# Nanobody design against a Chlamydiota acylphosphatase

Target, acylphosphatase from Chlamydiota: MHDEATYFLFRGRVQGVFFRATAKEIADRAGIKGFVRNLPGGEVELLAQGTQAQRAKLEKELLSAFCCTLVKKESRPLERSFDGFKIEF

Starting nanobody, numbered sequentially along the chain: DVQLVESGGGLVQPGGSLRLSCAASGDTFSSLDLGWYRQAPGKQRELVATIAINGNTWYADSVKGRFTISRDNAKNTVYLQMNSLRPEDTAVYYCNAQESIGYSITKDYWGQGTLVTVSS

Structure prediction before any mutation:
Amino acid sequence: MHDEATYFLFRGRVQGVFFRATAKEIADRAGIKGFVRNLPGGEVELLAQGTQAQRAKLEKELLSAFCCTLVKKESRPLERSFDGFKIEF
Amino acid sequence: DVQLVESGGGLVQPGGSLRLSCAASGDTFSSLDLGWYRQAPGKQRELVATIAINGNTWYADSVKGRFTISRDNAKNTVYLQMNSLRPEDTAVYYCNAQESIGYSITKDYWGQGTLVTVSS
């Protein structure tokens, strides 16, 4: 196993800002696969498939750039194949 | 509605500096998060820097330490100070604002772009 997936749930000022766009830019540059999606309750969920270092970089940059908290962080087995990193709706 | 107008682009030598401005119309500027994108010929548009209403910033790794984004709410303007410019920074730079309209709807506003050319 070379890559793993982590599920993140962010709360705070994360919708209607550059959160999803920033996540995608970081992920595309790092080669991270997965998705980011706004949830109806105002949170943002993010699934990152990549190495531990890649996933940690994404987490660190988002937490430092936005006024938010990480309310869930869970390791996930590789559940599906992703073709890159996408903003989902 | 918001209109964005970029300015400050031009031709500069490697190692030089430019300051881009993005003036926003209307009185909603202080409630917007703003970002700069760039697009070089034949490449995908990339997000370069963002600034939130609370002043928090983010920079792409390719520009971190060289570019600084700032905002002046009194002037309804966001700036991108670009130092230590390199030929790979050559691109059309776009100002973008995002506004949430309801929890599931986001409206994008784009400027026309301003060209930055870094060449010997």
């Amino acid at each position: 196993m070379h890559d793993e997936a982590t599920y993140f749930l962010f709360r705070g000022r994360v919708q209607g800002v550059f959160f999803r766009a920033t996540a995608k830019e970081i992920a595309d540059r790092a080669g991270i696969k997965g998705f980011v999606r706004n949830l109806p309750g105002g949170e943002v969920e993010l699934l990152a498939q990549g190495t531990q270092a890649q996933r940690a970089k994404l987490e660190k940059e988002l937490l430092s750039a936005f006024c938010c908290t990480l309310v869930k962080k869970e390791s996930r087995p590789l559940e599906r194949s992703f073709d890159g990193f996408k903003i989902e709706f | 509605d918001v209109q964005l107008v970029e300015s400050g682009g031009g031709l500069v030598q490697p190692g030089g500096s430019l300051r881009l401005s993005c003036a926003a119309s209307g009185d909603t500027f202080s409630s917007l998060d703003l970002g700069w994108y760039r697009q070089a010929p034949g490449k995908q548009r990339e997000l370069v820097a963002t600034i939130a209403i609370n002043g928090n910033t983010w920079y792409a790794d390719s520009v971190k330490g060289r570019f600084t984004i700032s905002r002046d709410n009194a002037k309804n303007t966001v700036y991108l100070q670009m130092n230590s410019l390199r030929p790979e920074d050559t691109a059309v730079y776009y100002c973008n604002a995002q506004e949430s309209i309801g929890y599931s709807i986001t409206k994008d506003y784009w400027g026309q772009g301003t060209l930055v050319t870094v060449s010997s």

Every structure here, and every gain or loss in binding, is computed rather than measured.

## 1. A52I

In the binder's CDR2, A52 only grazes target R13. If A52I is introduced, the predicted verdict for binding is improvement.

I52 rests against target F66, and binder Q98 gains a hydrogen bond to the backbone of target F18. The longer hydrocarbon side chain probably reaches an aromatic surface that alanine cannot. This design becomes the parent, the best so far, on which further edits are made.

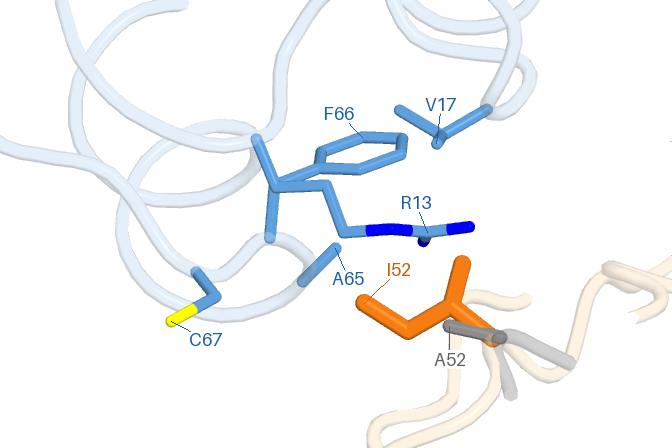
A52I near target R13, V17 and F66, with the old side chain gray, the new one orange and target residues blue. The close-ups each come from a single predicted structure, whose polar contacts are dashed; the discussion ignores those that don't recur across predictions.

## 2. D33I

Binder D33, in CDR1, forms a salt bridge with target R13 and lies against V17 and F18. Evaluated with D33I, the binder is predicted to bind far more weakly than the parent.

No reliable pose emerges. Isoleucine might seem suited to these nonpolar neighbors, but it removes the charge pair and adds branched bulk, and either could be costly. The parent stays.

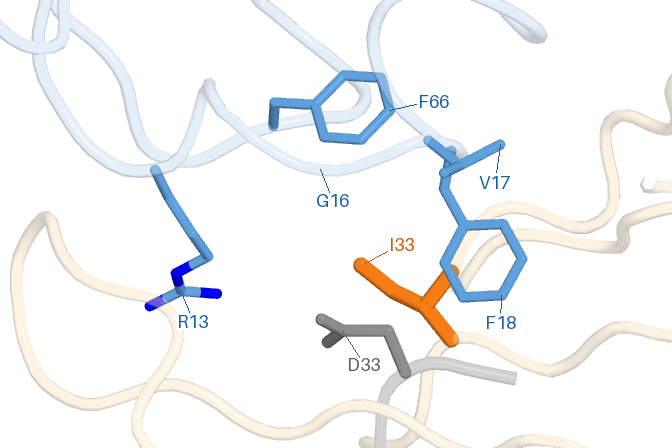
D33I with target R13, V17 and F18.

## 3. D33Y, S100L

Binder D33 pairs with target R13, while S100 in CDR3 brushes target Q15 and G16. D33Y with S100L yields a binder expected to grip the target much less firmly than the parent.

The complex cannot be modelled with confidence. Crowding at position 33 would fit step 2, although the leucine may contribute. Neither edit is kept.

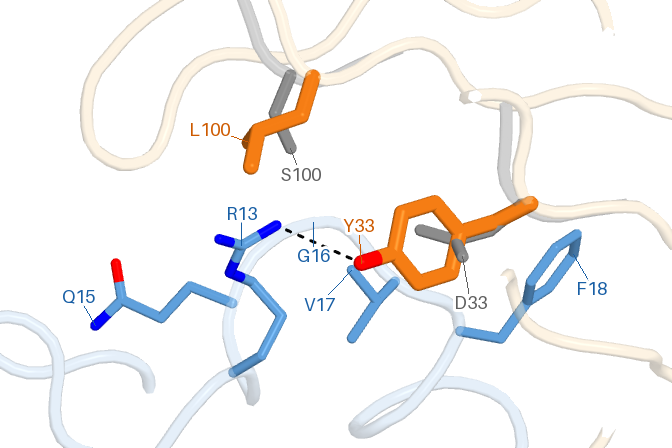
D33Y and S100L with target R13, Q15, G16 and F18.

## 4. Q98E, Y103N

In CDR3, Q98 touches target F18 and hydrogen-bonds to its backbone, and Y103 contacts target G41. With Q98E and Y103N, the predicted verdict is improved binding.

E98 lies along target G16, V17 and F18 and bonds to the V17 backbone, while N103 has no lasting contact. A carboxylate is a good acceptor for a loop's backbone NH groups, which may explain the gain, but the edits are not separated. Both enter the parent.

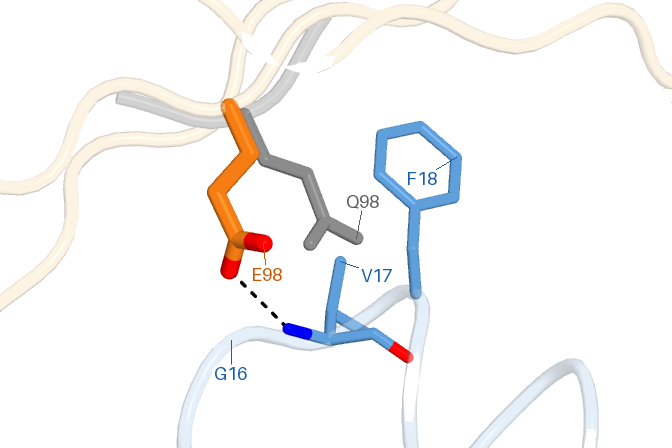
Q98E with target G16, V17 and F18.

## 5. T106V

Binder T106, in CDR3, has only slight contact with target G16. With T106V, predicted binding is far weaker than the parent's.

V106 sits against G16, but elsewhere binder N56 loses target S64 and A65, and binder K64 loses its salt bridge with target E61. Exchanging a hydroxyl for a methyl seems to shift this parent's pose, trading away distant contacts. The edit is not kept.

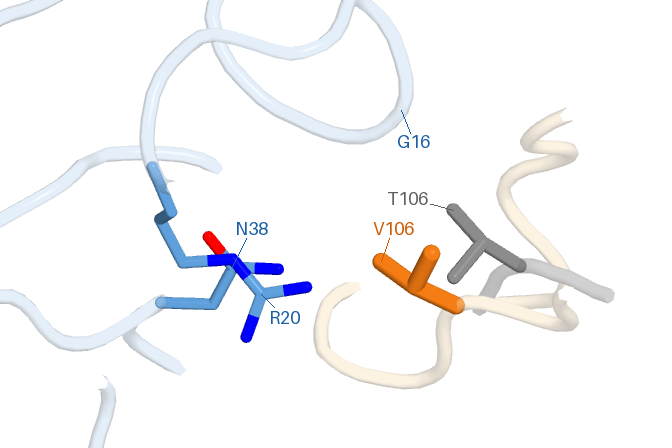
T106V with target G16, R20 and N38, the old binder laid onto the new pose.

## 6. D33E, L34W, T50S, N96D

All four binder residues touch target F18, L34 only lightly, and D33 also pairs with target R13. The combined edits yield a much weaker predicted grip than the parent's.

There is no dependable pose, even though E33 keeps the negative charge. Adding bulk and another charge around one phenyl ring plausibly spoils its seat, but no single edit can be blamed. The parent stands.

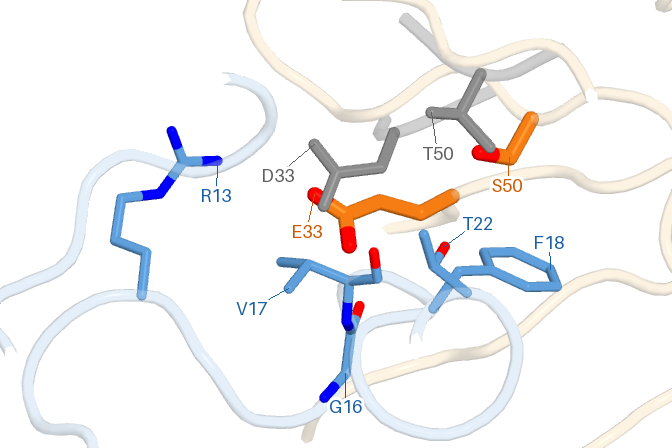
D33E and T50S with target R13, V17, F18 and T22.

## 7. T50L, N56Y, A97Y, S104Y

Binder T50 and, faintly, A97 touch target F18. Binder N56 meets target A65 and the S64 backbone, and binder S104 hydrogen-bonds to target Q15. If all four edits are introduced, the computed verdict is severe impairment.

The variant finds no convincing placement. Every replacement is larger, so crowding is a reasonable guess. None is carried forward.

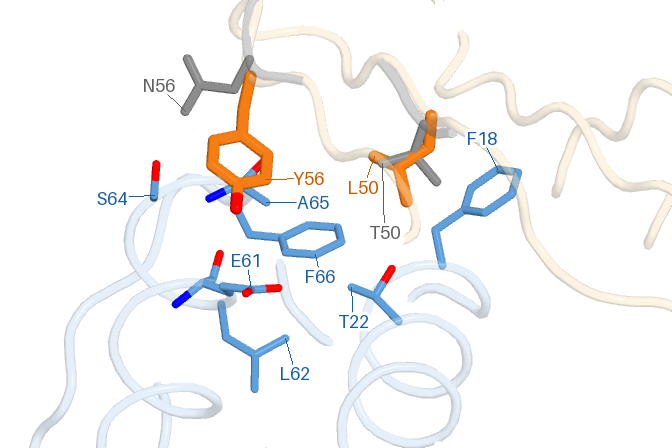
N56Y and T50L with target F18, S64 and A65, the variant laid onto the parent's pose.

## 8. S104G, T106V

Binder S104 bonds to target Q15, and binder T106 skims target G16. Evaluated with S104G and T106V, the binder is predicted to bind more weakly than the parent.

G104 makes a backbone hydrogen bond to target N38 and V106 meets G16, but binder N56 again loses its contacts. The setback is smaller than with T106V alone, suggesting that glycine partly compensates. The parent is unchanged.

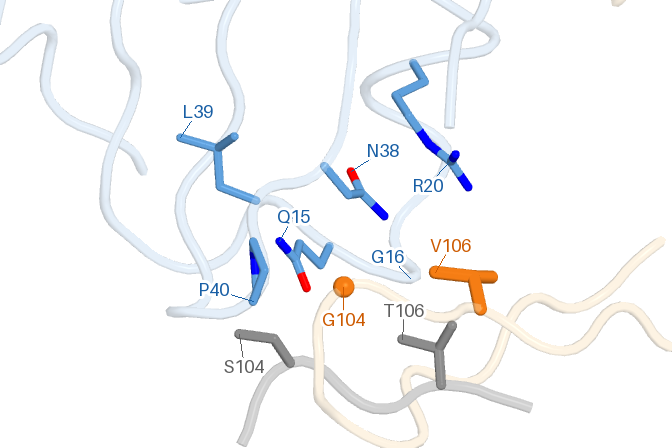
S104G and T106V with target Q15, G16, R20 and N38, the old binder laid onto the new pose.

## 9. S100D, S104G, K107A

In CDR3, S100 grazes target R13, S104 bonds to target Q15, and K107 has no regular partner. These edits yield a binder expected to hold the target far less firmly than the parent.

G104 again reaches target N38, D100 brushes Q15 and G16, and A107 stays out of contact. Binder L47 loses target F18, and binder N56 loses target S64 and A65. Similar losses occur in step 8, so they do not explain the larger drop. The edits are discarded.

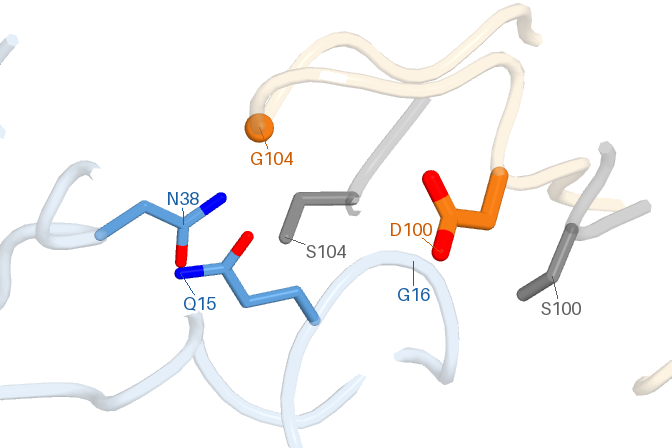
S104G and S100D with target Q15, G16 and N38, the old binder laid onto the new pose.

## 10. L34I, T50G, A97W, S104Y

Binder T50 supports target F18, binder L34 and A97 sit at its fringe, and binder S104 bonds to target Q15. With these four edits, the predicted verdict is heavy impairment.

No trustworthy pose results. As in step 7, T50 is replaced and large aromatics occupy 97 and 104, and any of these could be responsible. The parent remains.

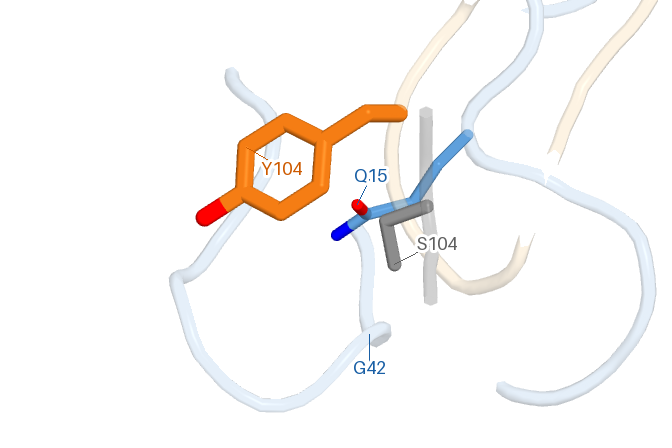
S104Y with target Q15 and G42, the variant laid onto the parent's pose.

## 11. D33A, I52Q, E99L, S104G

Binder D33 contacts target R13 and F18, I52 meets target F66, E99 has no stable partner, and S104 bonds to target Q15. Evaluated with all four edits, the binder is predicted to bind more strongly than the parent.

A33 nestles against target V17 and F18. Q52 keeps F66 and adds a hydrogen bond to the V17 backbone, L99 grazes target G16, and G104 bonds to target N38. Binder E98 gains bonds to the backbone of target G16 and F18.

Credit cannot be divided, but the R13 salt bridge is dispensable here. Since isoleucine, tyrosine and glutamate all appear in failed variants, size probably matters more than charge at position 33. All four edits enter the parent.

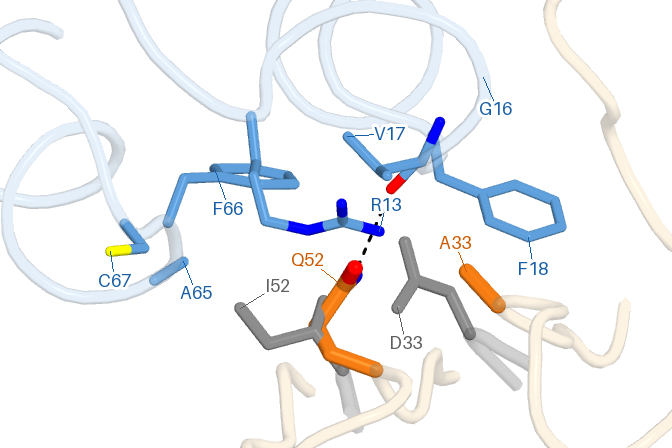
D33A and I52Q with target R13, V17, F18 and F66.

## 12. L34V, G104V

Binder L34 lightly touches target F18, and the backbone of binder G104 bonds to target N38. L34V with G104V yields a far weaker predicted grip than the parent's.

V34 remains marginal, V104 loses N38, and binder E98 loses its bonds to target G16 and V17. Branched valine may forbid a loop shape that glycine allows, though L34V could also matter. Both are dropped.

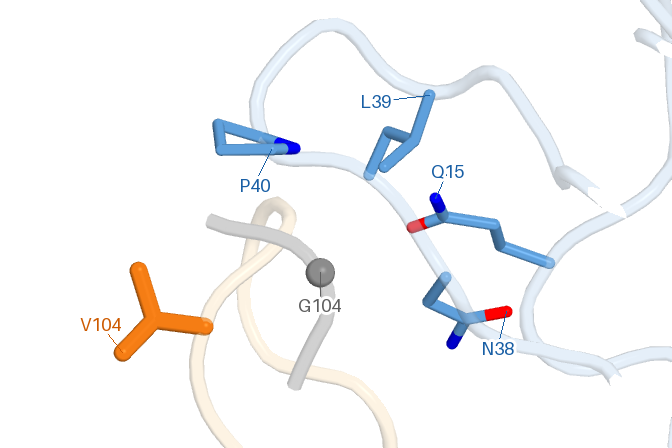
G104V with target Q15, N38 and P40.

## 13. L34Q, A97V, L99A, G104Y

Binder L34 and A97 border target F18, L99 skims target G16, and G104 bonds to target N38. If these edits are introduced, the computed verdict is a large impairment.

Q34 and V97 remain peripheral, and neither A99 nor Y104 holds a contact. Binder E98 gains a salt bridge with target R20, but binder S100 leaves target Q15. Bulk at 104 again accompanies loss of the N38 bond, a possible cause. The parent is retained.

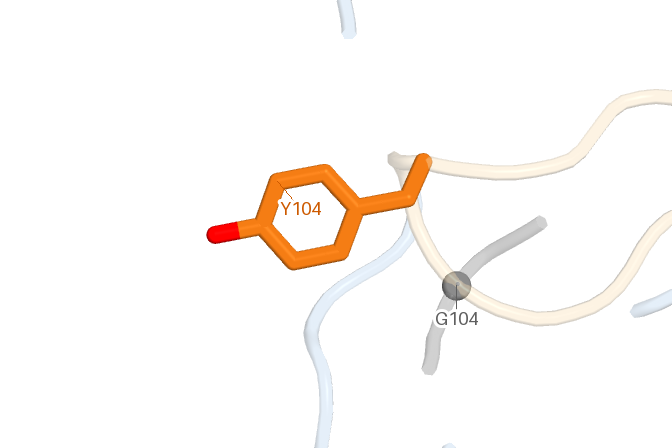
G104Y, the old binder laid onto the new pose, with no target residue close enough to draw.

## 14. L99Y, N103E, G104S

In CDR3, L99 grazes target G16, N103 grazes target P40, and G104 bonds to target N38. With these edits, predicted binding is weaker than the parent's.

Y99 stays marginal, E103 leans on P40, and S104 makes backbone bonds to target Q15 and N38, while binder S100 loses Q15. The contacts look richer overall and do not explain the decline. Nothing is kept.

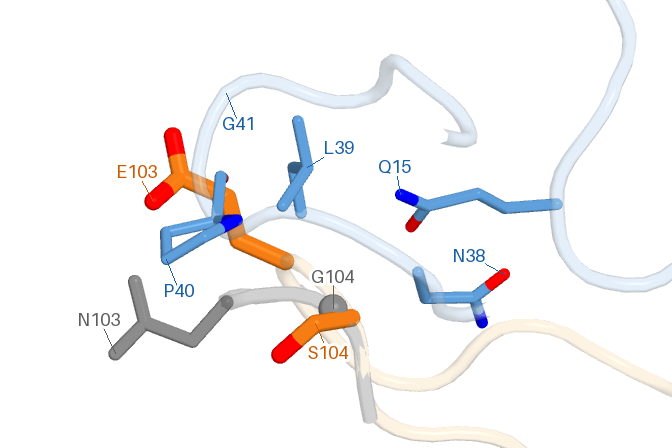
G104S and N103E with target Q15, N38 and P40.

## 15. I53S, S100D, T106V

Binder I53, in CDR2, brushes target R13. In CDR3, S100 contacts target Q15 and T106 now hydrogen-bonds to target R20. The three edits yield a binder expected to grip more firmly than the parent.

S53 hydrogen-bonds to R13, D100 keeps Q15, and V106 trades R20 for target G16. Binder L47 regains target F18, although binder Q52 and E98 each lose a hydrogen bond. A hydroxyl plausibly suits arginine better than isoleucine does, but I53S is not tested alone. S100D and T106V both featured in earlier losses, so their effects likely depend on the surrounding sequence. All three are carried forward.

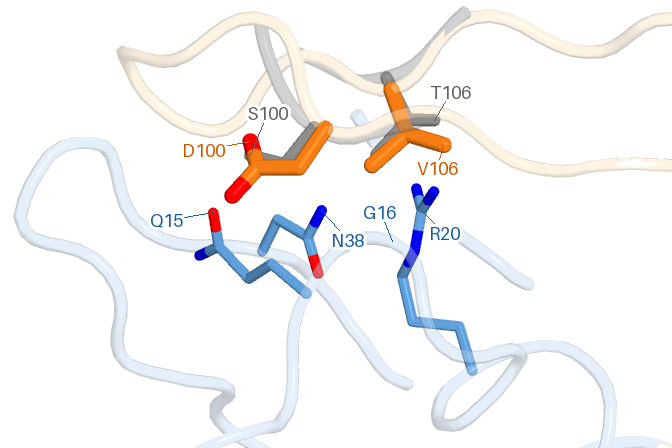
T106V and S100D with target Q15, G16, R20 and N38.

## 16. N54W, N56F, D100L

In CDR2, N54 lies against target R13 and N56 grazes target A65 and C67, while D100 in CDR3 contacts target Q15. With these edits, the predicted verdict is impairment.

W54 covers target R13 and V17, F56 holds no contact, and L100 keeps Q15. Binder Q52 regains its bond to the V17 backbone but loses target A65 and F66, and binder L47 loses target F18. The new aromatics may displace CDR2. The parent stays.

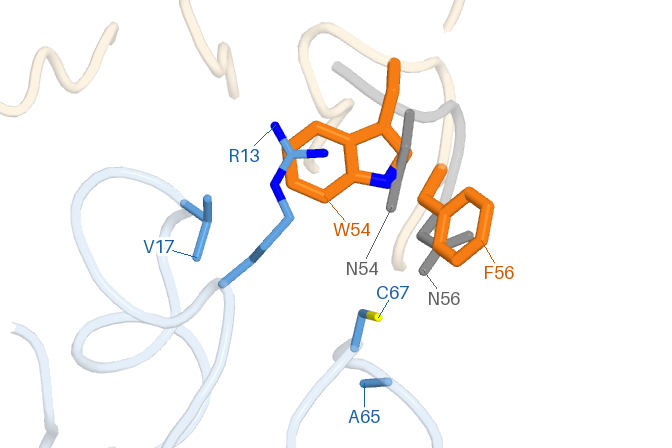
N54W and N56F with target R13, V17, A65 and C67.

## What the predictions favor

The best design comes from step 15, with a confidently modelled interface and far better predicted binding than the start.

Final sequence: DVQLVESGGGLVQPGGSLRLSCAASGDTFSSLALGWYRQAPGKQRELVATIQSNGNTWYADSVKGRFTISRDNAKNTVYLQMNSLRPEDTAVYYCNAELDIGNGIVKDYWGQGTLVTVSS

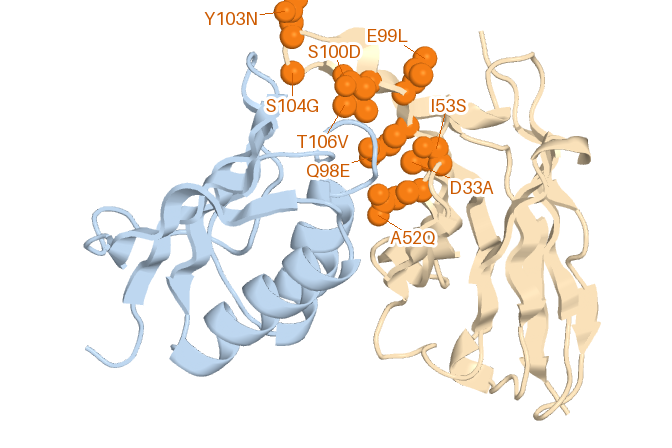
The final complex, with the target pale blue, the binder pale orange and side chains that differ from the start as orange spheres.

The modelled interface centers on target F18, surrounded by binder A33, L47, T50, N96 and E98. The predictions favor a small side chain at 33 and an acceptor such as glutamate at 98, facing the target's G16–F18 backbone. Position 52 benefits from enough reach to meet target F66, as isoleucine and glutamine have.

At the edges, the favored design offers a small polar residue at 53 to target R13 and glycine at 104 to target N38. Binder W58 covers target T22, E25, I26 and A65, and binder D61 pairs with target K57, although neither binder position is varied.

The predictions argue against bulk at binder 33 and 104, and against piling on large aromatics. Every variant altering L34, T50 or A97 fares much worse, though always alongside other edits. Valine at 106 is favored only in combination, so an edit is best judged again whenever its neighbors change.